A protein surface that mixes exposed hydrocarbon with polar groups poses a double problem: a binder must cover the greasy parts while leaving the polar ones a partner or access to water. The target here is a response regulator from Burkholderiales, possibly a single domain of it, and the binder is a 93-residue minibinder. All structures and binding outcomes come from computer prediction, and none has been measured at the bench.

Target sequence: MAEAVAAPAAGGPRGLLLYIEDNPVNAILVQQLLAGWPDVEVVVAPTGGEGLVQARQLRPDLVLLDMNLPDMGGVDVLRKLRSEDATRGLRVIALSAATLQDDIDAAKAAGADAYWTKPIDFVQVLQGVEAALSGRIPGAQTQGQATPSVLMKAV

Starting binder: MSEKEEFGEWLLRAFLRAMDRLLKYVKEKPDDDGEEEIDEEDVDEQFNYFFSSLLKLGLLTEEQAKEYENQYINFLKKYKKIRKEAKEAKKQQ

Structure prediction before any mutation:
Amino acid sequence: MAEAVAAPAAGGPRGLLLYIEDNPVNAILVQQLLAGWPDVEVVVAPTGGEGLVQARQLRPDLVLLDMNLPDMGGVDVLRKLRSEDATRGLRVIALSAATLQDDIDAAKAAGADAYWTKPIDFVQVLQGVEAALSGRIPGAQTQGQATPSVLMKAV
Amino acid sequence: MSEKEEFGEWLLRAFLRAMDRLLKYVKEKPDDDGEEEIDEEDVDEQFNYFFSSLLKLGLLTEEQAKEYENQYINFLKKYKKIRKEAKEAKKQQ
């Protein structure tokens, strides 16, 4: 049986990312940052409710979840994702301005795979998305592994 | 161009795309209820935060930083013009 040795397009990771974010400036910035990787597709959902619908329909490889949403709490979104067979297995990174351990613990207890604190460094976004889409565990803290070579290799 | 400068150029292009997309977004979805969906201060805060991160990490040459600043100033002028025109069109309804 022939092994699948695909030579993917150069320049980075591959996958479908759902970004649940109500601030259009943030959504556009991250979307266009990640658009530099041609094999990464980003779908933006502006509310928690729309995010849940898109998660079911798209079954993305990664969910970036802003914990501050206009219609529901991010913890509630996480709980709903984890309660349904279609979305239970999705990889979810929570994004929040909150830095208290209790907030971090609550997001992790609700099922977040990682927690990034705002304001988000775009280098950390690139590193974390690349790691998550390649199957690596995203860093627990956005203060990040300043491993400059990973992103330098991506260029 | 060094790998660092190539990465800086890659990031600069991302920001230029974001500015263009934001202008299109505002033009297609003007404020409906008299409240600004996107205000200028929020735009400035978000873009400057990301830009300052590039500077702190030494990812931009002086020339790239100047190009960004010039493009951002022009972006803000266009943004303000689109918002003013949208408000004037709303008054004439």
């Amino acid at each position: 049986m022939a092994e699948a040795v695909a030579a993917p397009a150069a320049g980075g990771p591959r996958g479908l990312l759902l970004y649940i974010e109500d601030n259009p400036v943030n959504a556009i910035l991250v979307q266009q940052l990640l658009a530099g990787w041609p094999d990464v597709e980003v779908v933006v959902a502006p509310t928690g409710g729309e995010g849940l619908v898109q998660a079911r329909q798209l079954r993305p490889d990664l969910v970036l979840l802003d914990m501050n949403l206009p219609d529901m709490g991010g913890v509630d979104v996480l709980r709903k994702l984890r309660s349904e067979d279609a979305t239970r297995g999705l990889r979810v990174i929570a994004l929040s301005a909150a830095t208290l351990q209790d907030d971090i613990d609550a997001a992790k207890a609700a099922g977040a795979d990682a927690y990034w604190t705002k304001p988000i460094d775009f280098v950390q976004v690139l590193q974390g998305v690349e790691a998550a889409l390649s199957g690596r565990i995203p860093g627990a803290q956005t203060q990040g592994q300043a491993t400059p070579s990973v992103l330098m290799k991506a260029v | 161009m060094s790998e660092k400068e190539e990465f800086g150029e890659w990031l600069l292009r991302a920001f230029l795309r974001a500015m263009d997309r934001l202008l299109k977004y505002v033009k297609e979805k003007p404020d409906d209820d008299g409240e600004e969906e996107i205000d200028e201060e929020d735009v400035d805060e978000q873009f400057n935060y990301f830009f300052s991160s590039l500077l702190k990490l030494g990812l931009l040459t002086e020339e790239q930083a100047k190009e960004y600043e010039n493009q951002y100033i022009n972006f803000l002028k266009k943004y303000k013009k689109i918002r003013k025109e949208a408000k004037e069109a709303k008054k004439q309804q």

The binder lays its first two helices and the loop between them against the target, from Asn23 to Gly36, from Pro119 to Leu126, and at Leu151. Each trial mutates the baseline, the best design so far. Mutated residues are always the binder's, and the residues they touch are the target's.

Trial 1 changes glutamate 6 to leucine, phenylalanine 7 to tyrosine, arginine 21 to lysine and phenylalanine 47 to histidine. Glu6 has no stable partner, Phe7 rests on Leu126 and Leu151, Arg21 on Gln32, and Phe47 on Val25 and Leu29. With these mutations, the binder is predicted to bind far worse. Tyr7 and Lys21 still reach the target, but His47 does not, and the binder shifts. A polar ring may suit the greasy Val25 and Leu29 poorly.

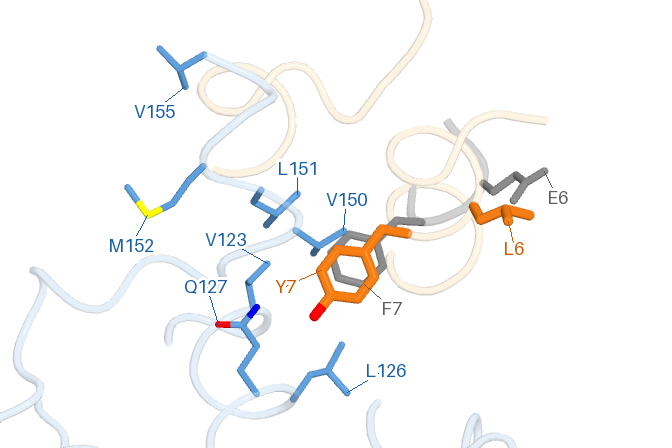
Phenylalanine 7 to tyrosine and glutamate 6 to leucine near target Val123, Leu126 and Leu151, with old side chains gray, new ones orange and target residues blue. Only one of the repeated predictions is pictured each time, with dashes for its possible hydrogen bonds; only those that persist from model to model count as bonds in the text.

Trial 2 changes lysine 4 to leucine, glutamate 6 to arginine and isoleucine 38 to threonine. Only Ile38, in the loop, has steady contacts, with Pro24 and Val25. Introduced into the baseline, the mutations produce a predicted loss in binding. Thr38 leaves both partners, probably because it is too small and polar to cover them.

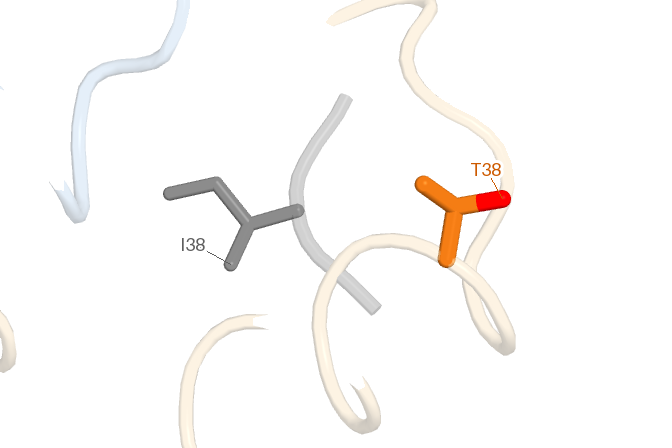
Isoleucine 38 to threonine, with the old binder laid onto the new pose and no target residue close enough to draw.

Trial 3 changes phenylalanine 15 to methionine, glutamine 46 to asparagine, tyrosine 49 to phenylalanine and phenylalanine 50 to leucine. Phe15 and Phe50 share Leu29 and Phe122, with Phe50 also on Asp121. Gln46 touches Val25, while Tyr49 lies on Pro119 and Ile120 and hydrogen-bonds to the Pro119 backbone. The computed effect on binding is favorable, and all four mutations enter the baseline. Met15 keeps Phe122, Leu50 keeps Leu29 and Phe122, Asn46 adds Leu29, and Phe49 loses the hydrogen bond but adds Asp121. Slimmer side chains may fit better around the target's Phe122, though no single mutation can be credited.

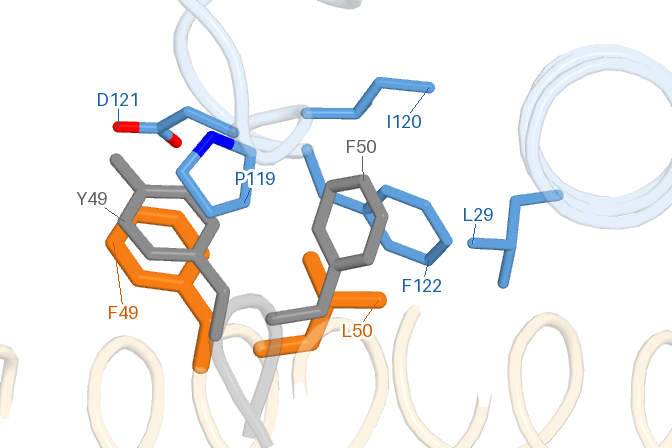
Phenylalanine 50 to leucine and tyrosine 49 to phenylalanine, with target Leu29 and Pro119 through Phe122.

Trial 4 changes arginine 21 to alanine, leucine 22 to isoleucine and leucine 57 to arginine. Arg21 touches Gln32, Leu22 touches Ile28, and Leu57 now only grazes Val123. The prediction points to a gain in affinity, so all three are carried forward. Ala21 and Ile22 keep the same partners, while Arg57 forms a salt bridge with Asp121 and lies against Val123. Arginine plausibly suits this spot because its hydrocarbon stem can cover the valine while its charged tip meets the carboxylate.

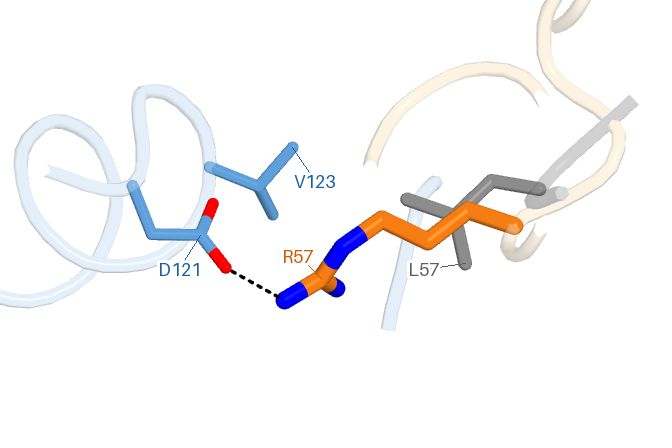
Leucine 57 to arginine, with target Asp121 and Val123.

Trial 5 changes aspartate 33 to glycine, lysine 81 to alanine and lysine 87 to arginine, all at positions without steady target contact. The computed verdict is essentially unchanged binding, and the baseline stays. The replacements also sit clear of the target, which likely explains the indifference.

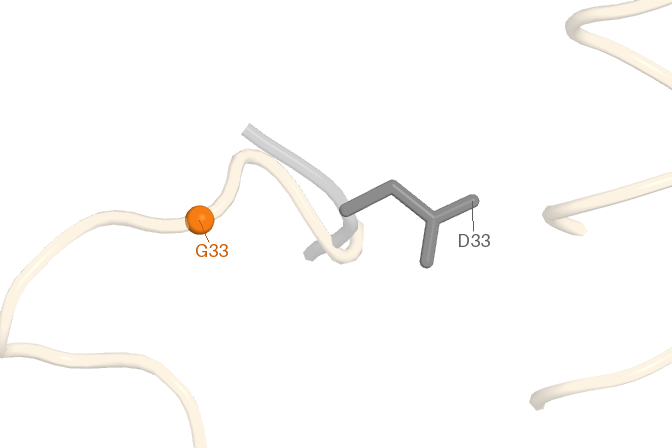
Aspartate 33 to glycine, with the old binder laid onto the new pose and no target residue within drawing range.

Trial 6 changes glutamate 3 to isoleucine, glutamate 37 to leucine, aspartate 42 to alanine and phenylalanine 49 to methionine. The glutamates brush Lys153 and Pro24 respectively, Asp42 hydrogen-bonds to Asn23, and Phe49 spans Pro119 to Asp121. These mutations render the modelled binder far less sticky. Ile3, Leu37 and Ala42 hold nothing, and Met49 keeps only Pro119. Losing both a hydrogen bond and a broad, flat ring is the likely cost.

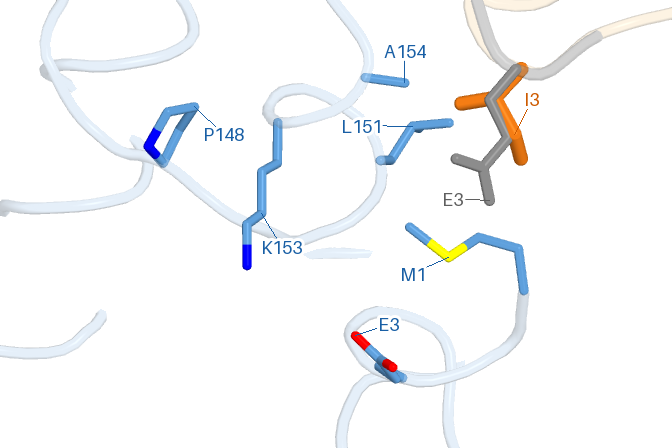
Glutamate 3 to isoleucine, with target Leu151, Lys153 and Ala154 among the residues drawn.

Trial 7 changes phenylalanine 7 to glutamate, phenylalanine 49 to methionine, leucine 50 to aspartate and leucine 59 to alanine. Phe7 covers Val123, Leu126 and Leu151, Phe49 covers Pro119 to Asp121, Leu50 meets Leu29 and Phe122, and Leu59 skims Val123. If these are made, binding is expected to be much weaker. The binder shifts, Met49 moves to Phe122, and Glu7 and Asp50 lose contact. Carboxylates are costly to strip of water, and these nonpolar patches probably offer nothing in return.

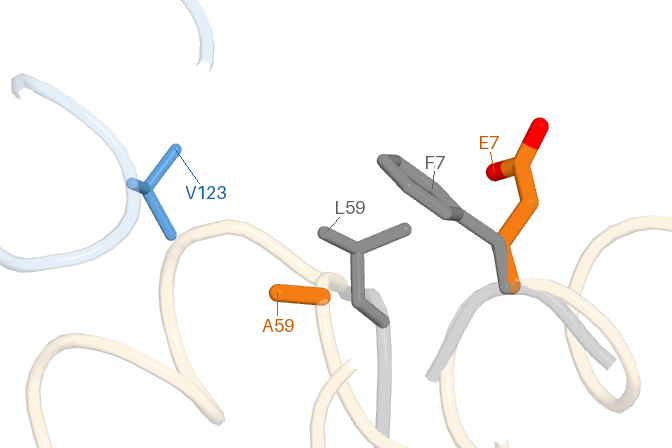
Phenylalanine 7 to glutamate and leucine 59 to alanine near target Val123, with the old binder laid onto the new pose.

Trial 8 changes leucine 11 to glutamate, isoleucine 22 to tryptophan and serine 53 to threonine. Leu11 sits on Phe122, Ile22 sits on Ile28, and Ser53 hydrogen-bonds to Asp121. Together they produce a large predicted loss in binding. Trp22 adds Pro24 and Val25, but Thr53 drops the hydrogen bond, and the binder moves, pulling its Phe7 off Leu126 and Leu151. Glu11 remains against Phe122, where a charge is probably unwelcome.

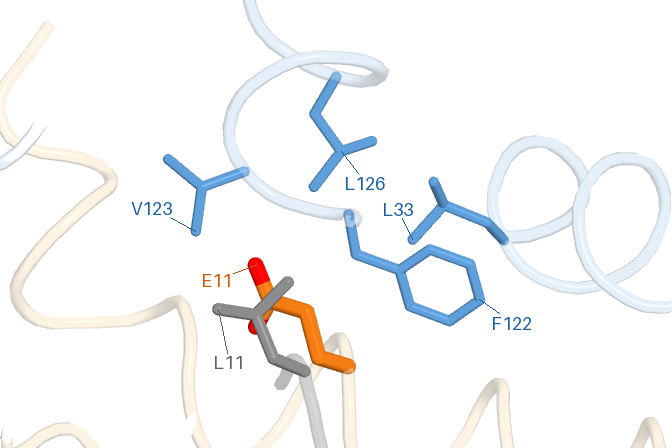
Leucine 11 to glutamate, with target Leu33, Phe122, Val123 and Leu126.

Trial 9 changes glutamate 3 to leucine, phenylalanine 7 to leucine, alanine 14 to glutamate and isoleucine 38 to leucine. Glu3 brushes Lys153, Phe7 covers Val123, Leu126 and Leu151, Ala14 faces Leu33, and Ile38 covers Pro24 and Val25. The modelled effect is strongly unfavorable. Leu38 keeps its partners, but Leu7 only grazes Leu126 and Glu14 presses on Leu33. Lost coverage and a charge against hydrocarbon may both contribute.

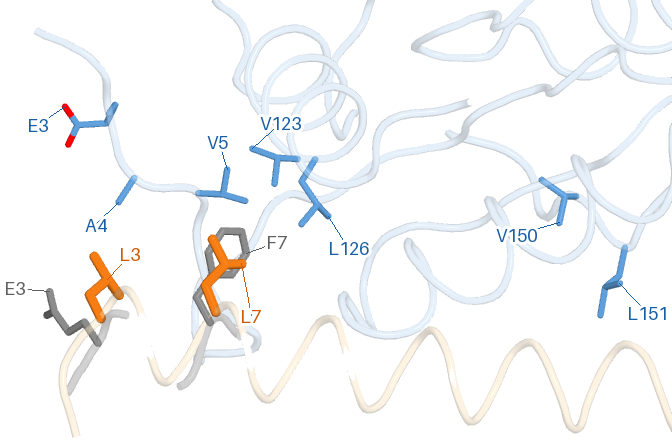
Phenylalanine 7 to leucine and glutamate 3 to leucine, near target Val123, Leu126 and Leu151.

Trial 10 changes glutamate 6 to tyrosine, tyrosine 25 to glycine, aspartate 42 to glutamate and phenylalanine 49 to tyrosine. Glu6 is free, Tyr25 covers Pro24 and Ile28, Asp42 bonds to Asn23, and Phe49 spans Pro119 to Asp121. The prediction flags a large loss of affinity. Tyr6 finds Val5, and Glu42 and Tyr49 preserve the old contacts. Suspicion falls on Gly25, which uncovers its patch and may also loosen the helix.

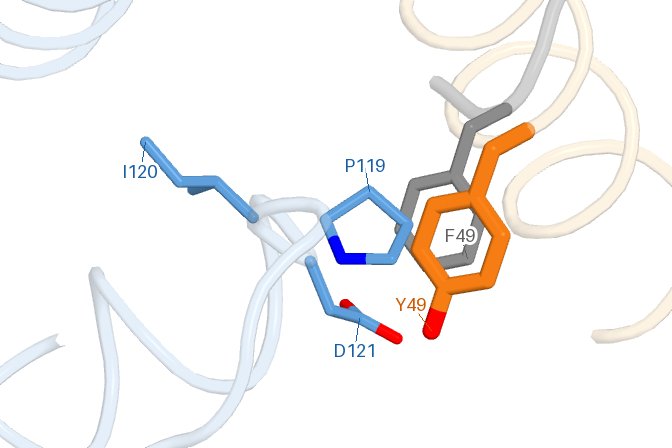
Phenylalanine 49 to tyrosine, with target Pro119, Ile120 and Asp121.

Trial 11 changes arginine 13 to serine, alanine 14 to valine and valine 43 to isoleucine. Arg13 has no stable partner, Ala14 faces Leu33, and Val43 skims Val25. The predicted verdict is little change, and the baseline stands. Val14 adds Gln32 and Phe122, but the binder's Arg17 and Ala21 stop resting on Gln32, so gains and losses may cancel.

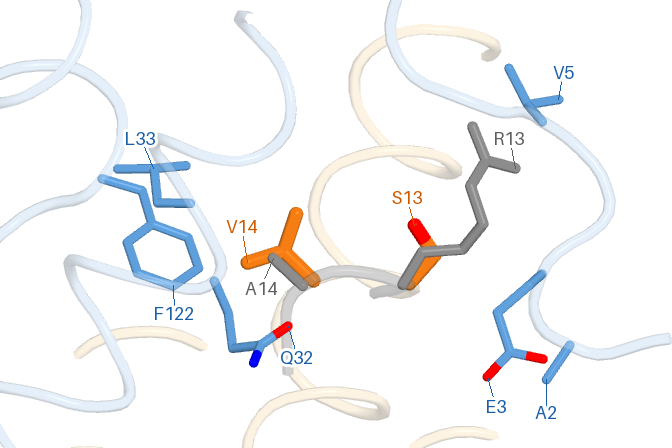
Alanine 14 to valine and arginine 13 to serine, with target Ala2, Gln32, Leu33 and Phe122.

Trial 12 changes alanine 14 to valine, tyrosine 25 to phenylalanine, phenylalanine 47 to valine and serine 53 to lysine. Ala14 touches Leu33, Tyr25 touches Pro24 and Ile28, Phe47 touches Leu29, and Ser53 bonds to Asp121. The set leaves the binder far less sticky in the model. Val14 behaves as before, Phe25 keeps its partners, and Lys53 forms a salt bridge with Asp121. However, Val47 loses Leu29 and the binder's Phe7 leaves Val123 and Leu126, losses that the new ion pair apparently cannot offset.

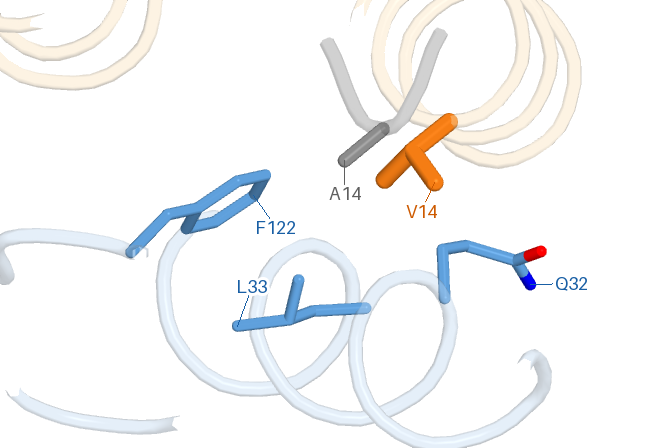
Alanine 14 to valine, with target Gln32, Leu33 and Phe122.

Trial 13 changes glutamate 3 to proline, tryptophan 10 to tyrosine, arginine 13 to asparagine and glutamate 36 to valine. Trp10 lies on Leu33, Gly36 and Leu126, Glu3 brushes Lys153, and the others are free. With these mutations, the binder is expected to bind about equally well, and the baseline is kept. Tyr10 gives up Leu126 but reaches Pro8 and hydrogen-bonds to the backbone of Leu33 and Gly36, perhaps an even trade.

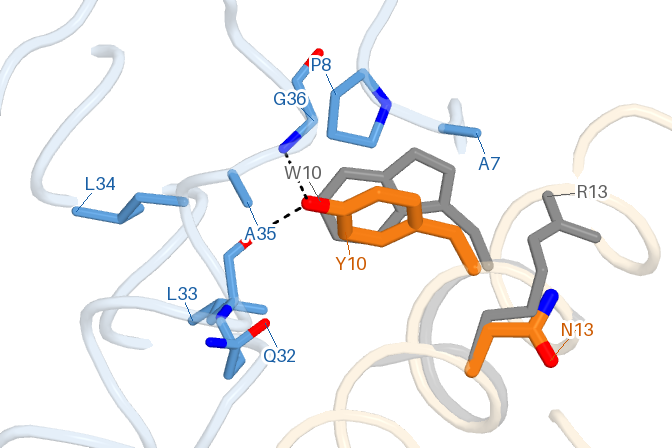
Tryptophan 10 to tyrosine and arginine 13 to asparagine, with target Pro8 and Gln32 through Gly36.

Trial 14 changes tryptophan 10 to methionine, lysine 27 to arginine, isoleucine 73 to glutamate and lysine 78 to arginine. Only Trp10 touches the target, at Leu33, Gly36 and Leu126. Placed in the baseline, they produce no net change in computed binding and are not retained. Met10 merely grazes Leu126, so the large ring seems to matter less than its contacts suggest.

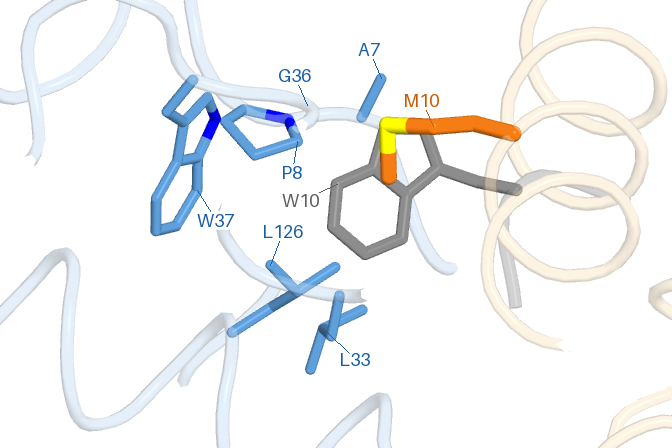
Tryptophan 10 to methionine, with target Leu33, Gly36, Trp37 and Leu126.

Trial 15 changes glutamate 3 to glutamine, arginine 17 to tyrosine, isoleucine 22 to threonine and arginine 57 to serine. Glu3 brushes Lys153, Arg17 lies along Gln32 and bonds to its backbone, Ile22 touches Ile28, and Arg57 engages Asp121 and Val123. The predicted effect is strongly unfavorable. Tyr17 stays on Gln32 without the hydrogen bond, Thr22 moves to Val25, and Ser57 cannot replace the salt bridge. The arginines may have been securing the margins of the interface.

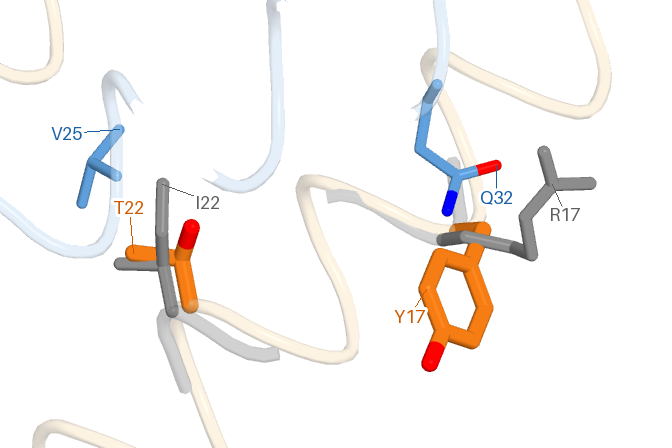
Arginine 17 to tyrosine and isoleucine 22 to threonine near target Val25 and Gln32, with the old binder laid onto the new pose.

Trial 16 changes tyrosine 25 to tryptophan, isoleucine 38 to tyrosine and phenylalanine 47 to asparagine. Tyr25 covers Pro24 and Ile28, Ile38 covers Pro24 and Val25, and Phe47 meets Leu29. The calculation signals a steep drop in affinity. Trp25 keeps its partners, but Tyr38 and Asn47 lose theirs, and the shifted binder's Asp42 releases Asn23. Position 38 may need a compact hydrocarbon, and position 47 a large one.

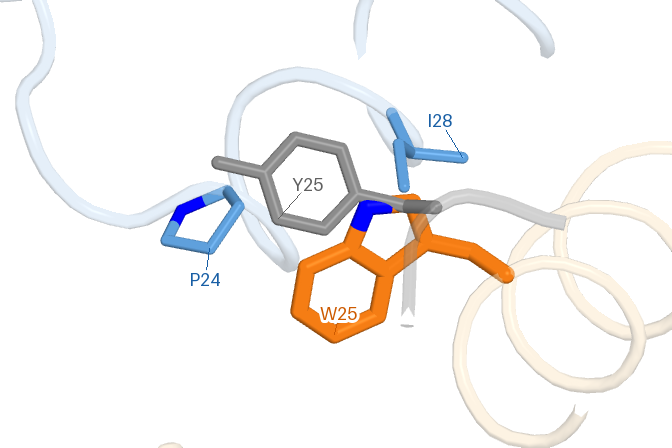
Tyrosine 25 to tryptophan, with target Pro24 and Ile28.

Trial 17 changes leucine 11 to alanine, leucine 50 to glutamate, serine 53 to leucine and leucine 59 to lysine. Both Leu11 and Leu50 touch Phe122, Leu50 also meets Leu29, Ser53 bonds to Asp121, and Leu59 skims Val123. The modelled verdict is reduced binding. The binder shifts, Ala11 hardly reaches Phe122, Lys59 is free, and Leu53 touches Asp121 without bonding. Glu50 loses Leu29 but hydrogen-bonds to the Phe122 backbone, which may soften the loss of nonpolar cover.

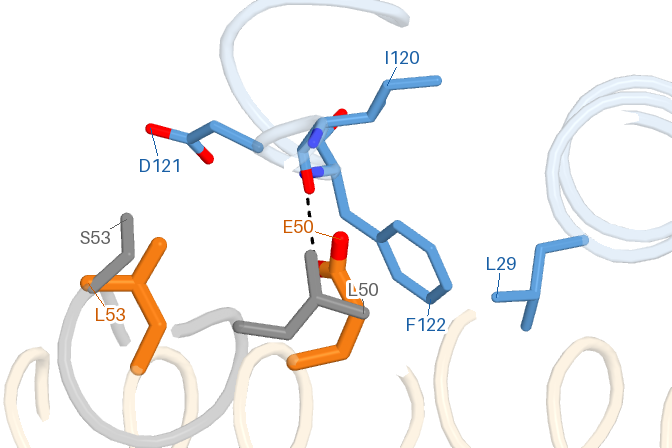
Leucine 50 to glutamate and serine 53 to leucine, with target Leu29, Ile120, Asp121 and Phe122.

Trial 18 changes alanine 14 to valine, glutamate 28 to aspartate and aspartate 39 to lysine. Only Ala14 has a partner, Leu33. The mutations make the binder no more or less sticky in the prediction, and the baseline holds. Val14 again adds Gln32 and Phe122 while the binder's Arg17 stops resting on Gln32, so the extra bulk seems tolerated without being useful.

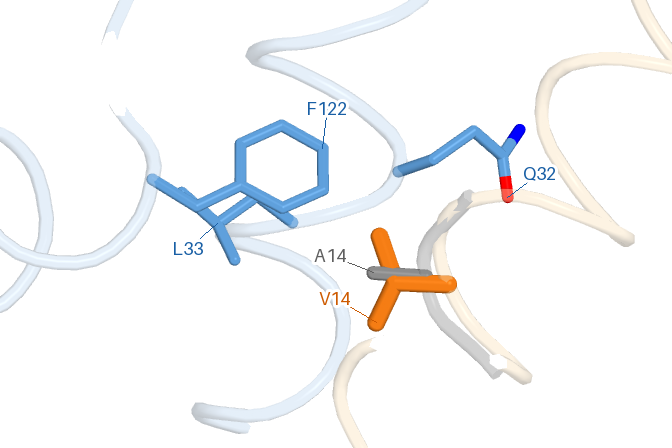
Alanine 14 to valine, beside target Gln32, Leu33 and Phe122.

The best design is the baseline from trial 4, which also carries the mutations of trial 3. It is predicted to bind far better than the starting binder, and its interface is modelled with confidence.

Final binder: MSEKEEFGEWLLRAMLRAMDAILKYVKEKPDDDGEEEIDEEDVDENFNFLFSSLLKRGLLTEEQAKEYENQYINFLKKYKKIRKEAKEAKKQQ

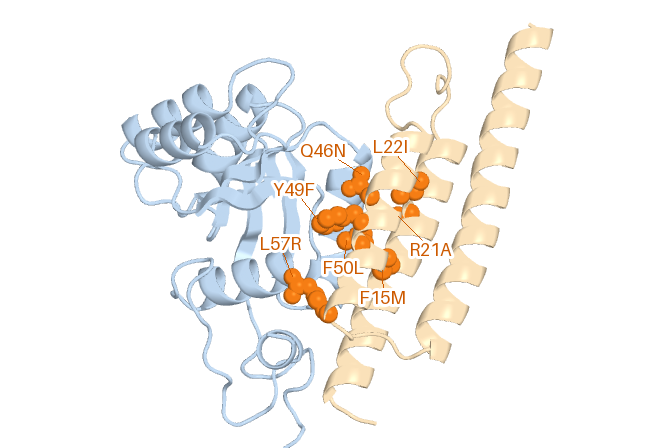
The whole final complex, with the target pale blue, the binder pale orange and the side chains that differ from the start as orange spheres.

Because mutations come in groups, the preferences at individual positions are inferences. The predictions favor a nonpolar center, with the binder's Leu11, Met15 and Leu50 around the target's Phe122, and Phe47 and Leu50 on its Leu29. Around that center, they favor the binder's Phe7 over Val123, Leu126 and Leu151, Phe49 along Pro119 to Asp121, and Tyr25, Ile22 and Ile38 over the patch formed by Pro24, Val25 and Ile28.

At the polar margins, the favored design pairs the binder's Arg57 and Ser53 with the target's Asp121, Asp42 with Asn23, and Arg17 with the Gln32 backbone. Binder position 10 tolerates tyrosine or methionine, position 14 accepts alanine or valine, and the surface changes tried in the third helix make little difference. The predictions argue against carboxylates at binder positions 7, 11, 14 and 50, against smaller or more polar replacements at 7, 25, 38, 47 and 49, and against gaining a new contact at the price of the established packing.